# Mutating an antibody Fv against a Kutzneria carrier domain

The target is a carrier domain-containing protein from Kutzneria.

Target sequence: MSSISEQTYQELASVILQCGGITVSIHRLSHRGTTFADIGVDSLGMLAVVRELEHRRRVDLGATAAQDCRTPHQLMSRLCEACDGEV

Starting Fv: VH: QVQLVQSGAEVKKPGASVKVSCKASGYPFTLYIINWVRQATGQGLEWMGGMDPADGEAGYAQKFQGRVTMTTNTAISTAYMELSSLRSEDTAVYYCVRADYYWVNGNDTYALEPWGQGTLVTVSS VL: QSVLTQPPSASGTPGQRVTISCSGSSSKLARYPFSWYQQLPGTAPKLLIYSNDERLSGVPDRFSGSKSGTSASLAIGGLQSEDEADYYCAATDNSLLATYVFGGGTRLTVL

All structures and binding effects described here are computed rather than measured.

## 1. H:Tyr32 and H:Trp103

The first mutant changes H:tyrosine 32 to glutamine and H:tryptophan 103 to lysine (H: and L: mark the antibody's heavy and light chains, each numbered sequentially; target residues have no prefix). H:Tyr32 hydrogen-bonds to Glu6 and Gln10 and leans on Ile26, while H:Trp103 rests against Ser5.

The pair is computed to be strongly unfavorable, and no reliable binding pose emerges. Flexible polar side chains probably replace these rings poorly, though either mutation could be responsible.

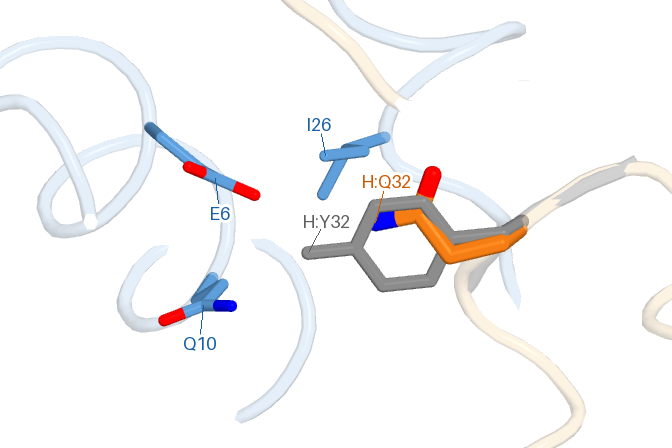
H:tyrosine 32 to glutamine, overlaid on the earlier pose, with the old side chain gray, the new one orange, and target Glu6, Gln10 and Ile26 blue. Here and below, any dashes link polar atoms that lie close in one sampled model; the text follows the consensus of the predictions, so the two can differ.

## 2. L:Ser95 and L:Leu97

Again from the starting design, we change L:serine 95 to leucine and L:leucine 97 to histidine. These CDR-L3 residues only graze His31 and His27, respectively.

The calculation heavily disfavors the mutant and cannot place it with confidence. Such slight contacts do not explain the loss; perhaps the loop's shape is disturbed.

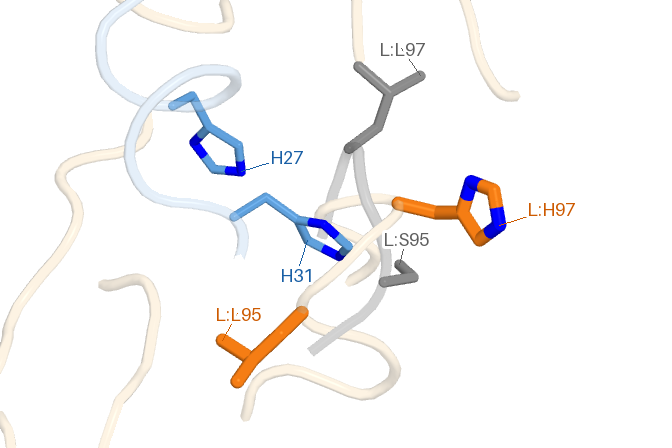
L:serine 95 to leucine and L:leucine 97 to histidine, overlaid on the earlier pose near His27 and His31.

## 3. H:Asp52 and H:Asp108

This mutant takes H:aspartate 52 to valine and H:aspartate 108 to tryptophan. The former hydrogen-bonds to Ser25, and the latter lies against Ser30.

The combination is expected to reduce affinity greatly. The pose is uncertain, but valine cannot keep that hydrogen bond, and tryptophan may be too bulky.

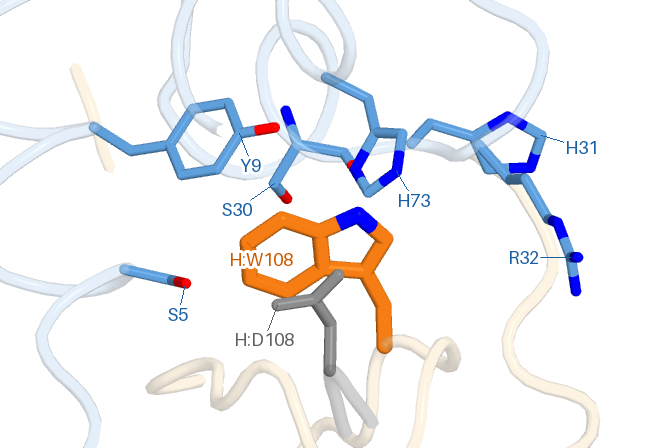
H:aspartate 108 to tryptophan, with target residues including Ser30, His31 and Arg32.

## 4. H:Tyr32 and H:Ile33

In CDR-H1 we change H:tyrosine 32 to serine and H:isoleucine 33 to threonine. The tyrosine spans Glu6, Gln10 and Ile26, and the isoleucine meets His27.

The modelled interface deteriorates severely, leaving no dependable pose. Serine is probably too short to reach the tyrosine's partners, and threonine offers His27 less nonpolar surface.

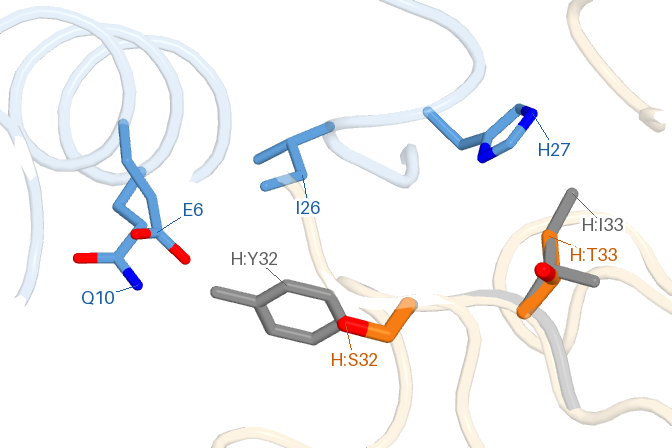
H:tyrosine 32 to serine and H:isoleucine 33 to threonine, overlaid on the earlier pose with Glu6, Gln10, Ile26 and His27.

## 5. H:Ile33 and L:Ala98

Next come H:isoleucine 33 to serine and L:alanine 98 to threonine. Both original residues touch His27, the alanine only faintly.

This is computed to be highly unfavorable, and the complex is poorly defined. Lost packing around His27 is a plausible cause, but the two effects cannot be separated.

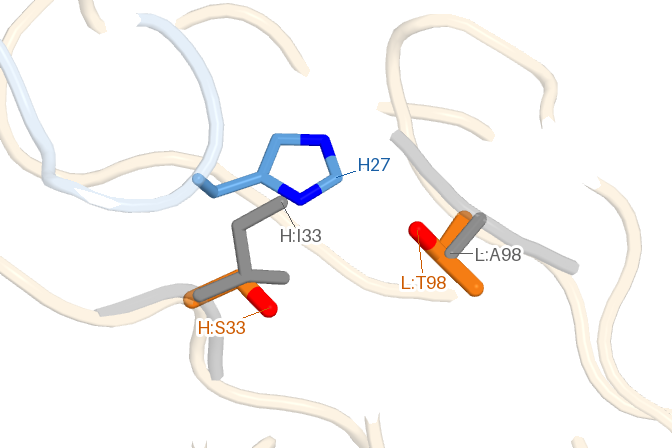
H:isoleucine 33 to serine and L:alanine 98 to threonine, with His27.

## 6. H:Leu31

Here the single mutation is H:leucine 31 to tyrosine. The leucine sits against Gln10 and Ile26, and its backbone hydrogen-bonds to that of Ile26.

The mutation is expected to enhance affinity, and the mutant becomes the best design so far. Tyrosine keeps those contacts, reaches Ala13 and hydrogen-bonds to the Gln10 backbone. Its longer, polar-tipped side chain seems to cover more of the target helix.

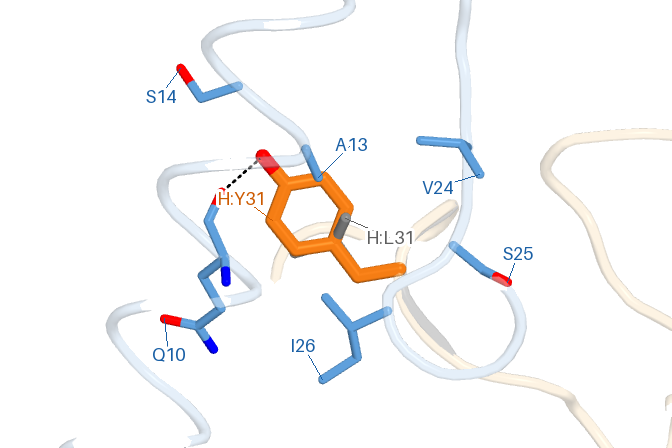
H:leucine 31 to tyrosine, with Gln10, Ala13, Ser14 and Ile26.

## 7. L:Ala98

On that background we change L:alanine 98 to proline, where the alanine just brushes His27.

The calculation disfavors it, so it is set aside. Proline presses more closely on His27, H:Tyr31 bonds to the Ser14 backbone, and Ser30 gains contact with H:Tyr101 while losing H:Asp108. These mixed shifts offer no clear explanation.

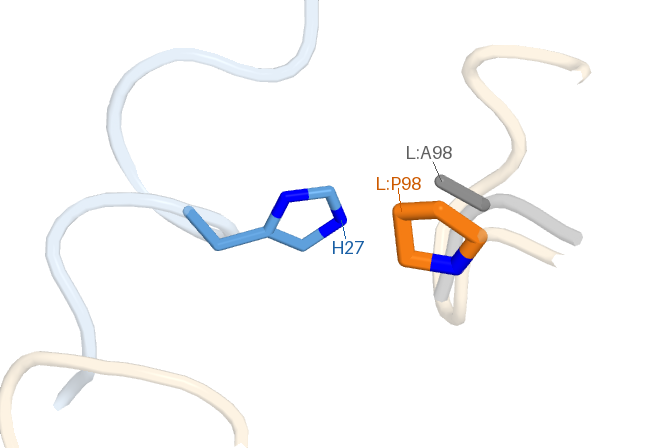
L:alanine 98 to proline, beside His27.

## 8. H:Asp100 and H:Trp103

In CDR-H3, this mutant combines H:aspartate 100 to glycine with H:tryptophan 103 to tyrosine. The aspartate lies near the similarly charged Glu6, and the tryptophan touches Ser5.

The modelled interface improves, and both mutations are carried forward. Glycine makes no lasting contact, H:Tyr103 meets Ile4, and H:Tyr101 gains contact with Ser30 but loses its hydrogen bond to Ser5. Relief of charge repulsion is a likely contributor, although neither mutation is tested alone.

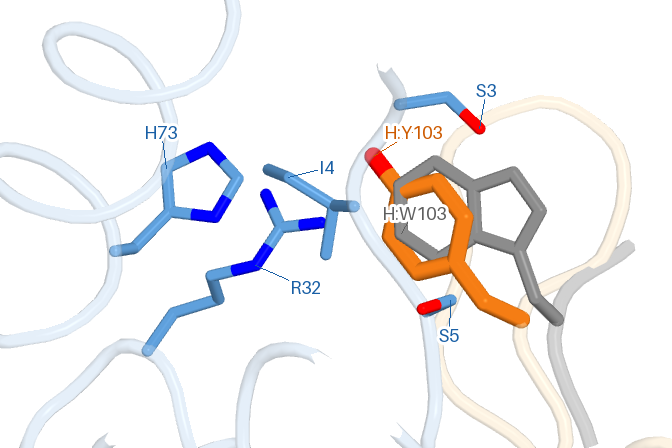
H:tryptophan 103 to tyrosine, with target residues including Ser3, Ile4 and Ser5.

## 9. H:Tyr32 and H:Ala54

Now we pair H:tyrosine 32 to serine with H:alanine 54 to histidine. The tyrosine still bonds to Glu6 and Gln10, while the alanine nestles against Thr23, Val24 and Ser25.

A large reduction in affinity is expected, with no trustworthy pose. Besides the loss of the tyrosine's interactions, histidine may crowd a loop that alanine fits closely.

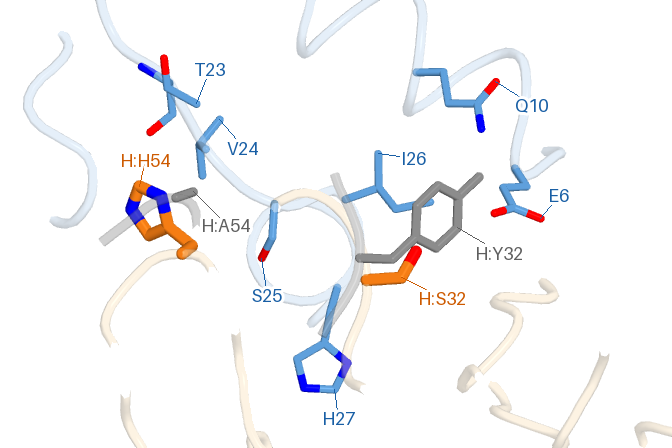
H:alanine 54 to histidine and H:tyrosine 32 to serine, with Glu6, Gln10 and Thr23 through His27.

## 10. L:Ser95 and L:Leu96

The mutations are L:serine 95 to tryptophan and L:leucine 96 to valine. The serine skims His31, and the leucine rests on it.

The result is computed to be unfavorable, and neither is kept. Both new side chains contact His31, valine also touches Arg28, and H:Tyr32 reaches His27. However, the L:Asn94 backbone loses its hydrogen bond to His31, suggesting that the added packing comes at a cost in loop geometry.

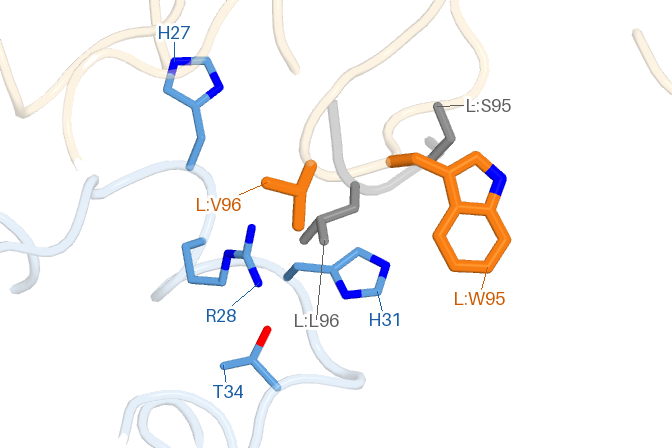
L:serine 95 to tryptophan and L:leucine 96 to valine, with His27, Arg28, His31 and Thr34.

## 11. H:Tyr31 and H:Tyr32

We change H:tyrosine 31 to arginine and H:tyrosine 32 to leucine. Between them, these rings engage Glu6, Gln10, Ala13, Ser14 and Ile26.

The mutant is strongly disfavored by the calculation, which finds no convincing pose. Leucine cannot form the side-chain hydrogen bonds of H:Tyr32, and arginine may cover the helix less well than a ring.

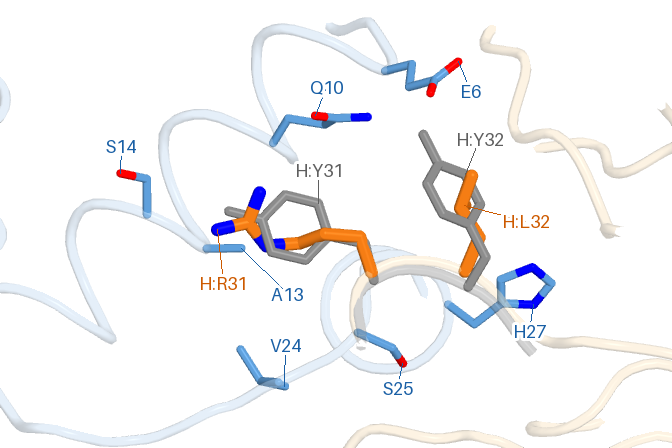
H:tyrosine 31 to arginine and H:tyrosine 32 to leucine, with Glu6, Gln10, Ala13 and Ser14.

## 12. H:Tyr101

This mutant changes only H:tyrosine 101 to arginine. The ring lies among Glu6, Tyr9, Ile26 and Ser30.

The modelled interface deteriorates sharply, and the binding mode becomes uncertain. Although arginine could in principle pair with Glu6, this site appears to need aromatic packing more than a complementary charge.

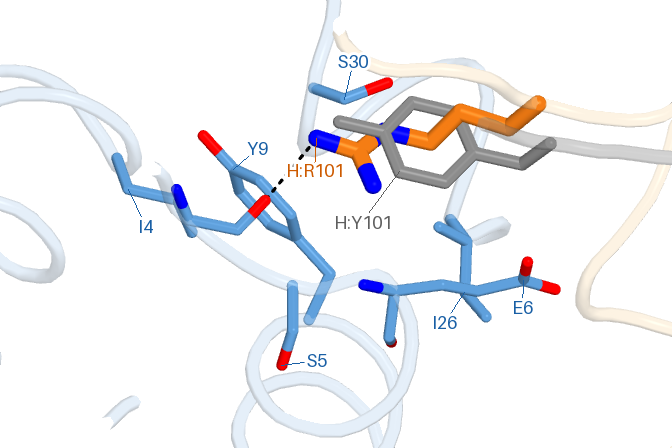
H:tyrosine 101 to arginine, with Glu6, Tyr9, Ile26 and Ser30.

## 13. H:Tyr31

Here we revert H:tyrosine 31 to leucine. The tyrosine contacts Gln10, Ala13 and Ile26 and hydrogen-bonds to the Ser14 backbone.

Predicted affinity is essentially unchanged, and the best design so far keeps tyrosine. Leucine gives up Ala13 and Ser14 but retains Gln10, Ile26 and the bond between backbones. The tyrosine's earlier advantage may therefore depend on the surrounding sequence.

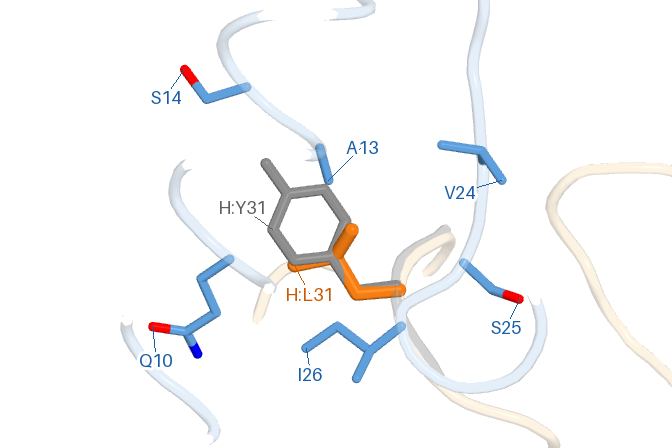
H:tyrosine 31 to leucine, with Gln10, Ala13, Ser14 and Ile26.

## 14. H:Tyr32

Changing H:tyrosine 32 to proline, on its own, replaces the ring that links Glu6, Gln10 and Ile26.

This is computed to be very unfavorable, with no well-defined complex. Proline lacks the aromatic ring and hydroxyl and may also distort CDR-H1. Every mutant lacking this tyrosine fares similarly, which suggests that its contacts matter.

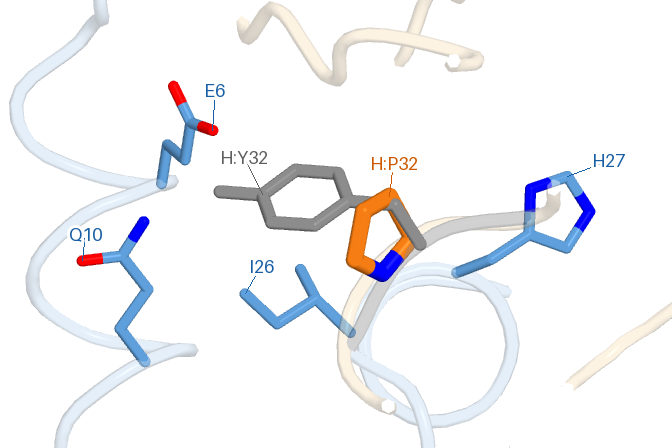
H:tyrosine 32 to proline, with Glu6, Gln10, Ile26 and His27.

## 15. H:Asp108

We next change H:aspartate 108 to leucine. In the best design so far, the aspartate touches Ser30 and forms a salt bridge with Arg32.

The mutation is expected to reduce affinity substantially. Leucine still meets Ser30, but the salt bridge disappears, as do the hydrogen bonds from H:Tyr110 to Ser30 and from the L:Asn94 backbone to His31. Since leucine is broadly similar in shape, the missing charge is the likely cause.

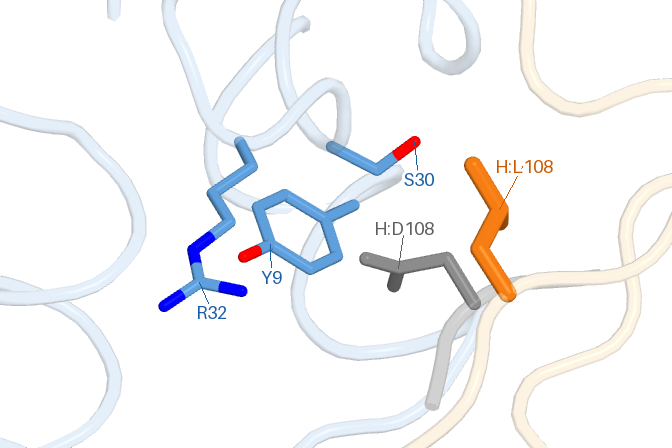
H:aspartate 108 to leucine, with Tyr9, Ser30 and Arg32.

## 16. H:Ala99 and H:Tyr101

This mutant takes H:alanine 99 to glutamine and H:tyrosine 101 to glutamine. The alanine has no persistent target contact, whereas the tyrosine touches Glu6, Tyr9, Ile26 and Ser30.

The calculation disfavors the pair by a wide margin. H:Gln99 hydrogen-bonds to His27, but H:Gln101 keeps only Glu6 and Ile26. H:Tyr103 moves from Ile4 to Glu6, Tyr9 and Ile26, the H:Gly106 backbone loses its bond to Arg32, and H:Asp108 leaves Ser30. The loop seems to rearrange around the missing ring without compensating for it.

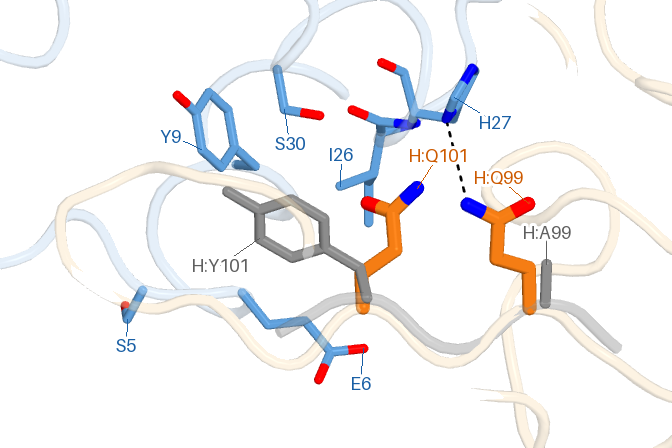
H:alanine 99 and H:tyrosine 101 each to glutamine, with Glu6, Tyr9, Ile26, His27 and Ser30.

## 17. H:Glu113 and L:Ala98

We combine H:glutamate 113 to aspartate with L:alanine 98 to proline. Neither original residue steadily contacts the target in the best design so far.

The pair is favored by the calculation, and both are kept. H:Asp113 makes no steady contact and L:Pro98 only grazes His27, while H:Tyr101 regains its hydrogen bond to Ser5 and H:Tyr103 shifts from Ile4 to Ser5. The benefit is probably indirect. Proline alone is disfavored in mutant 7, so the difference could lie in H:Asp113 or in the intervening CDR-H3 mutations.

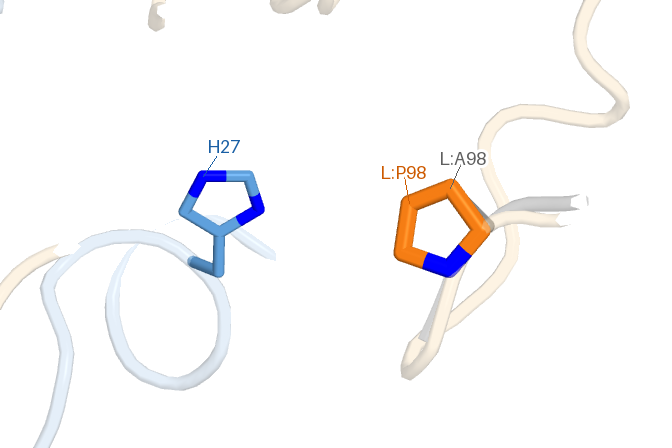
L:alanine 98 to proline in this mutant, with His27.

## What this target wants from a binder

Mutant 17 is the best design overall and is computed to be far more favorable than the start. It carries H:Tyr31, H:Gly100, H:Tyr103, H:Asp113 and L:Pro98, and its interface is predicted with confidence.

Final Fv: VH: QVQLVQSGAEVKKPGASVKVSCKASGYPFTYYIINWVRQATGQGLEWMGGMDPADGEAGYAQKFQGRVTMTTNTAISTAYMELSSLRSEDTAVYYCVRAGYYYVNGNDTYALDPWGQGTLVTVSS VL: QSVLTQPPSASGTPGQRVTISCSGSSSKLARYPFSWYQQLPGTAPKLLIYSNDERLSGVPDRFSGSKSGTSASLAIGGLQSEDEADYYCAATDNSLLPTYVFGGGTRLTVL

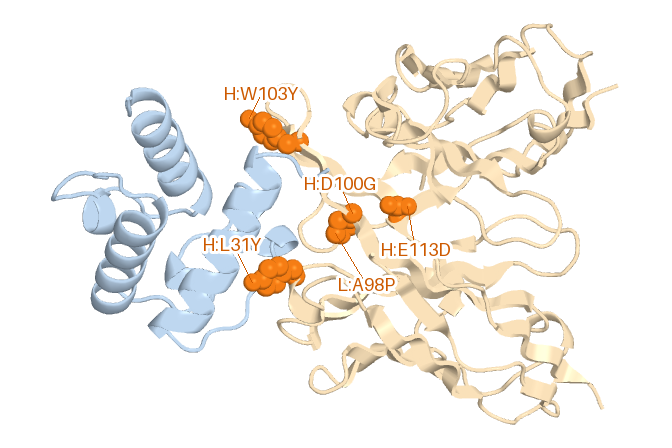
The final complex, with the target pale blue, the binder pale orange and side chains that differ from the start as orange spheres.

The predictions favor tyrosines against Ile26 and the target helix running from Ser5 to Ser14. H:Tyr32 supplies hydrogen bonds to Glu6 and Gln10, and H:Tyr101 supplies a ring against Tyr9 and Ile26. Position H:31 accepts tyrosine or leucine, both keeping the backbone bond to Ile26. They also favor an acid at H:108 facing Arg32 and, on the evidence of a paired change, an uncharged H:100 near Glu6 with an aromatic H:103.

With less certainty, since the evidence comes from double mutants, they favor keeping nonpolar H:Ile33 on His27, H:Asp52 bonded to Ser25, and small H:Ala54 against the Thr23 to Ser25 loop. They argue against replacing H:Tyr32 or H:Tyr101, making H:108 hydrophobic, or remodelling L:95 to L:97 with a bulky residue at L:95. Added contacts alone do not guarantee better predicted affinity, and a mutation such as L:alanine 98 to proline has to be judged in its sequence context.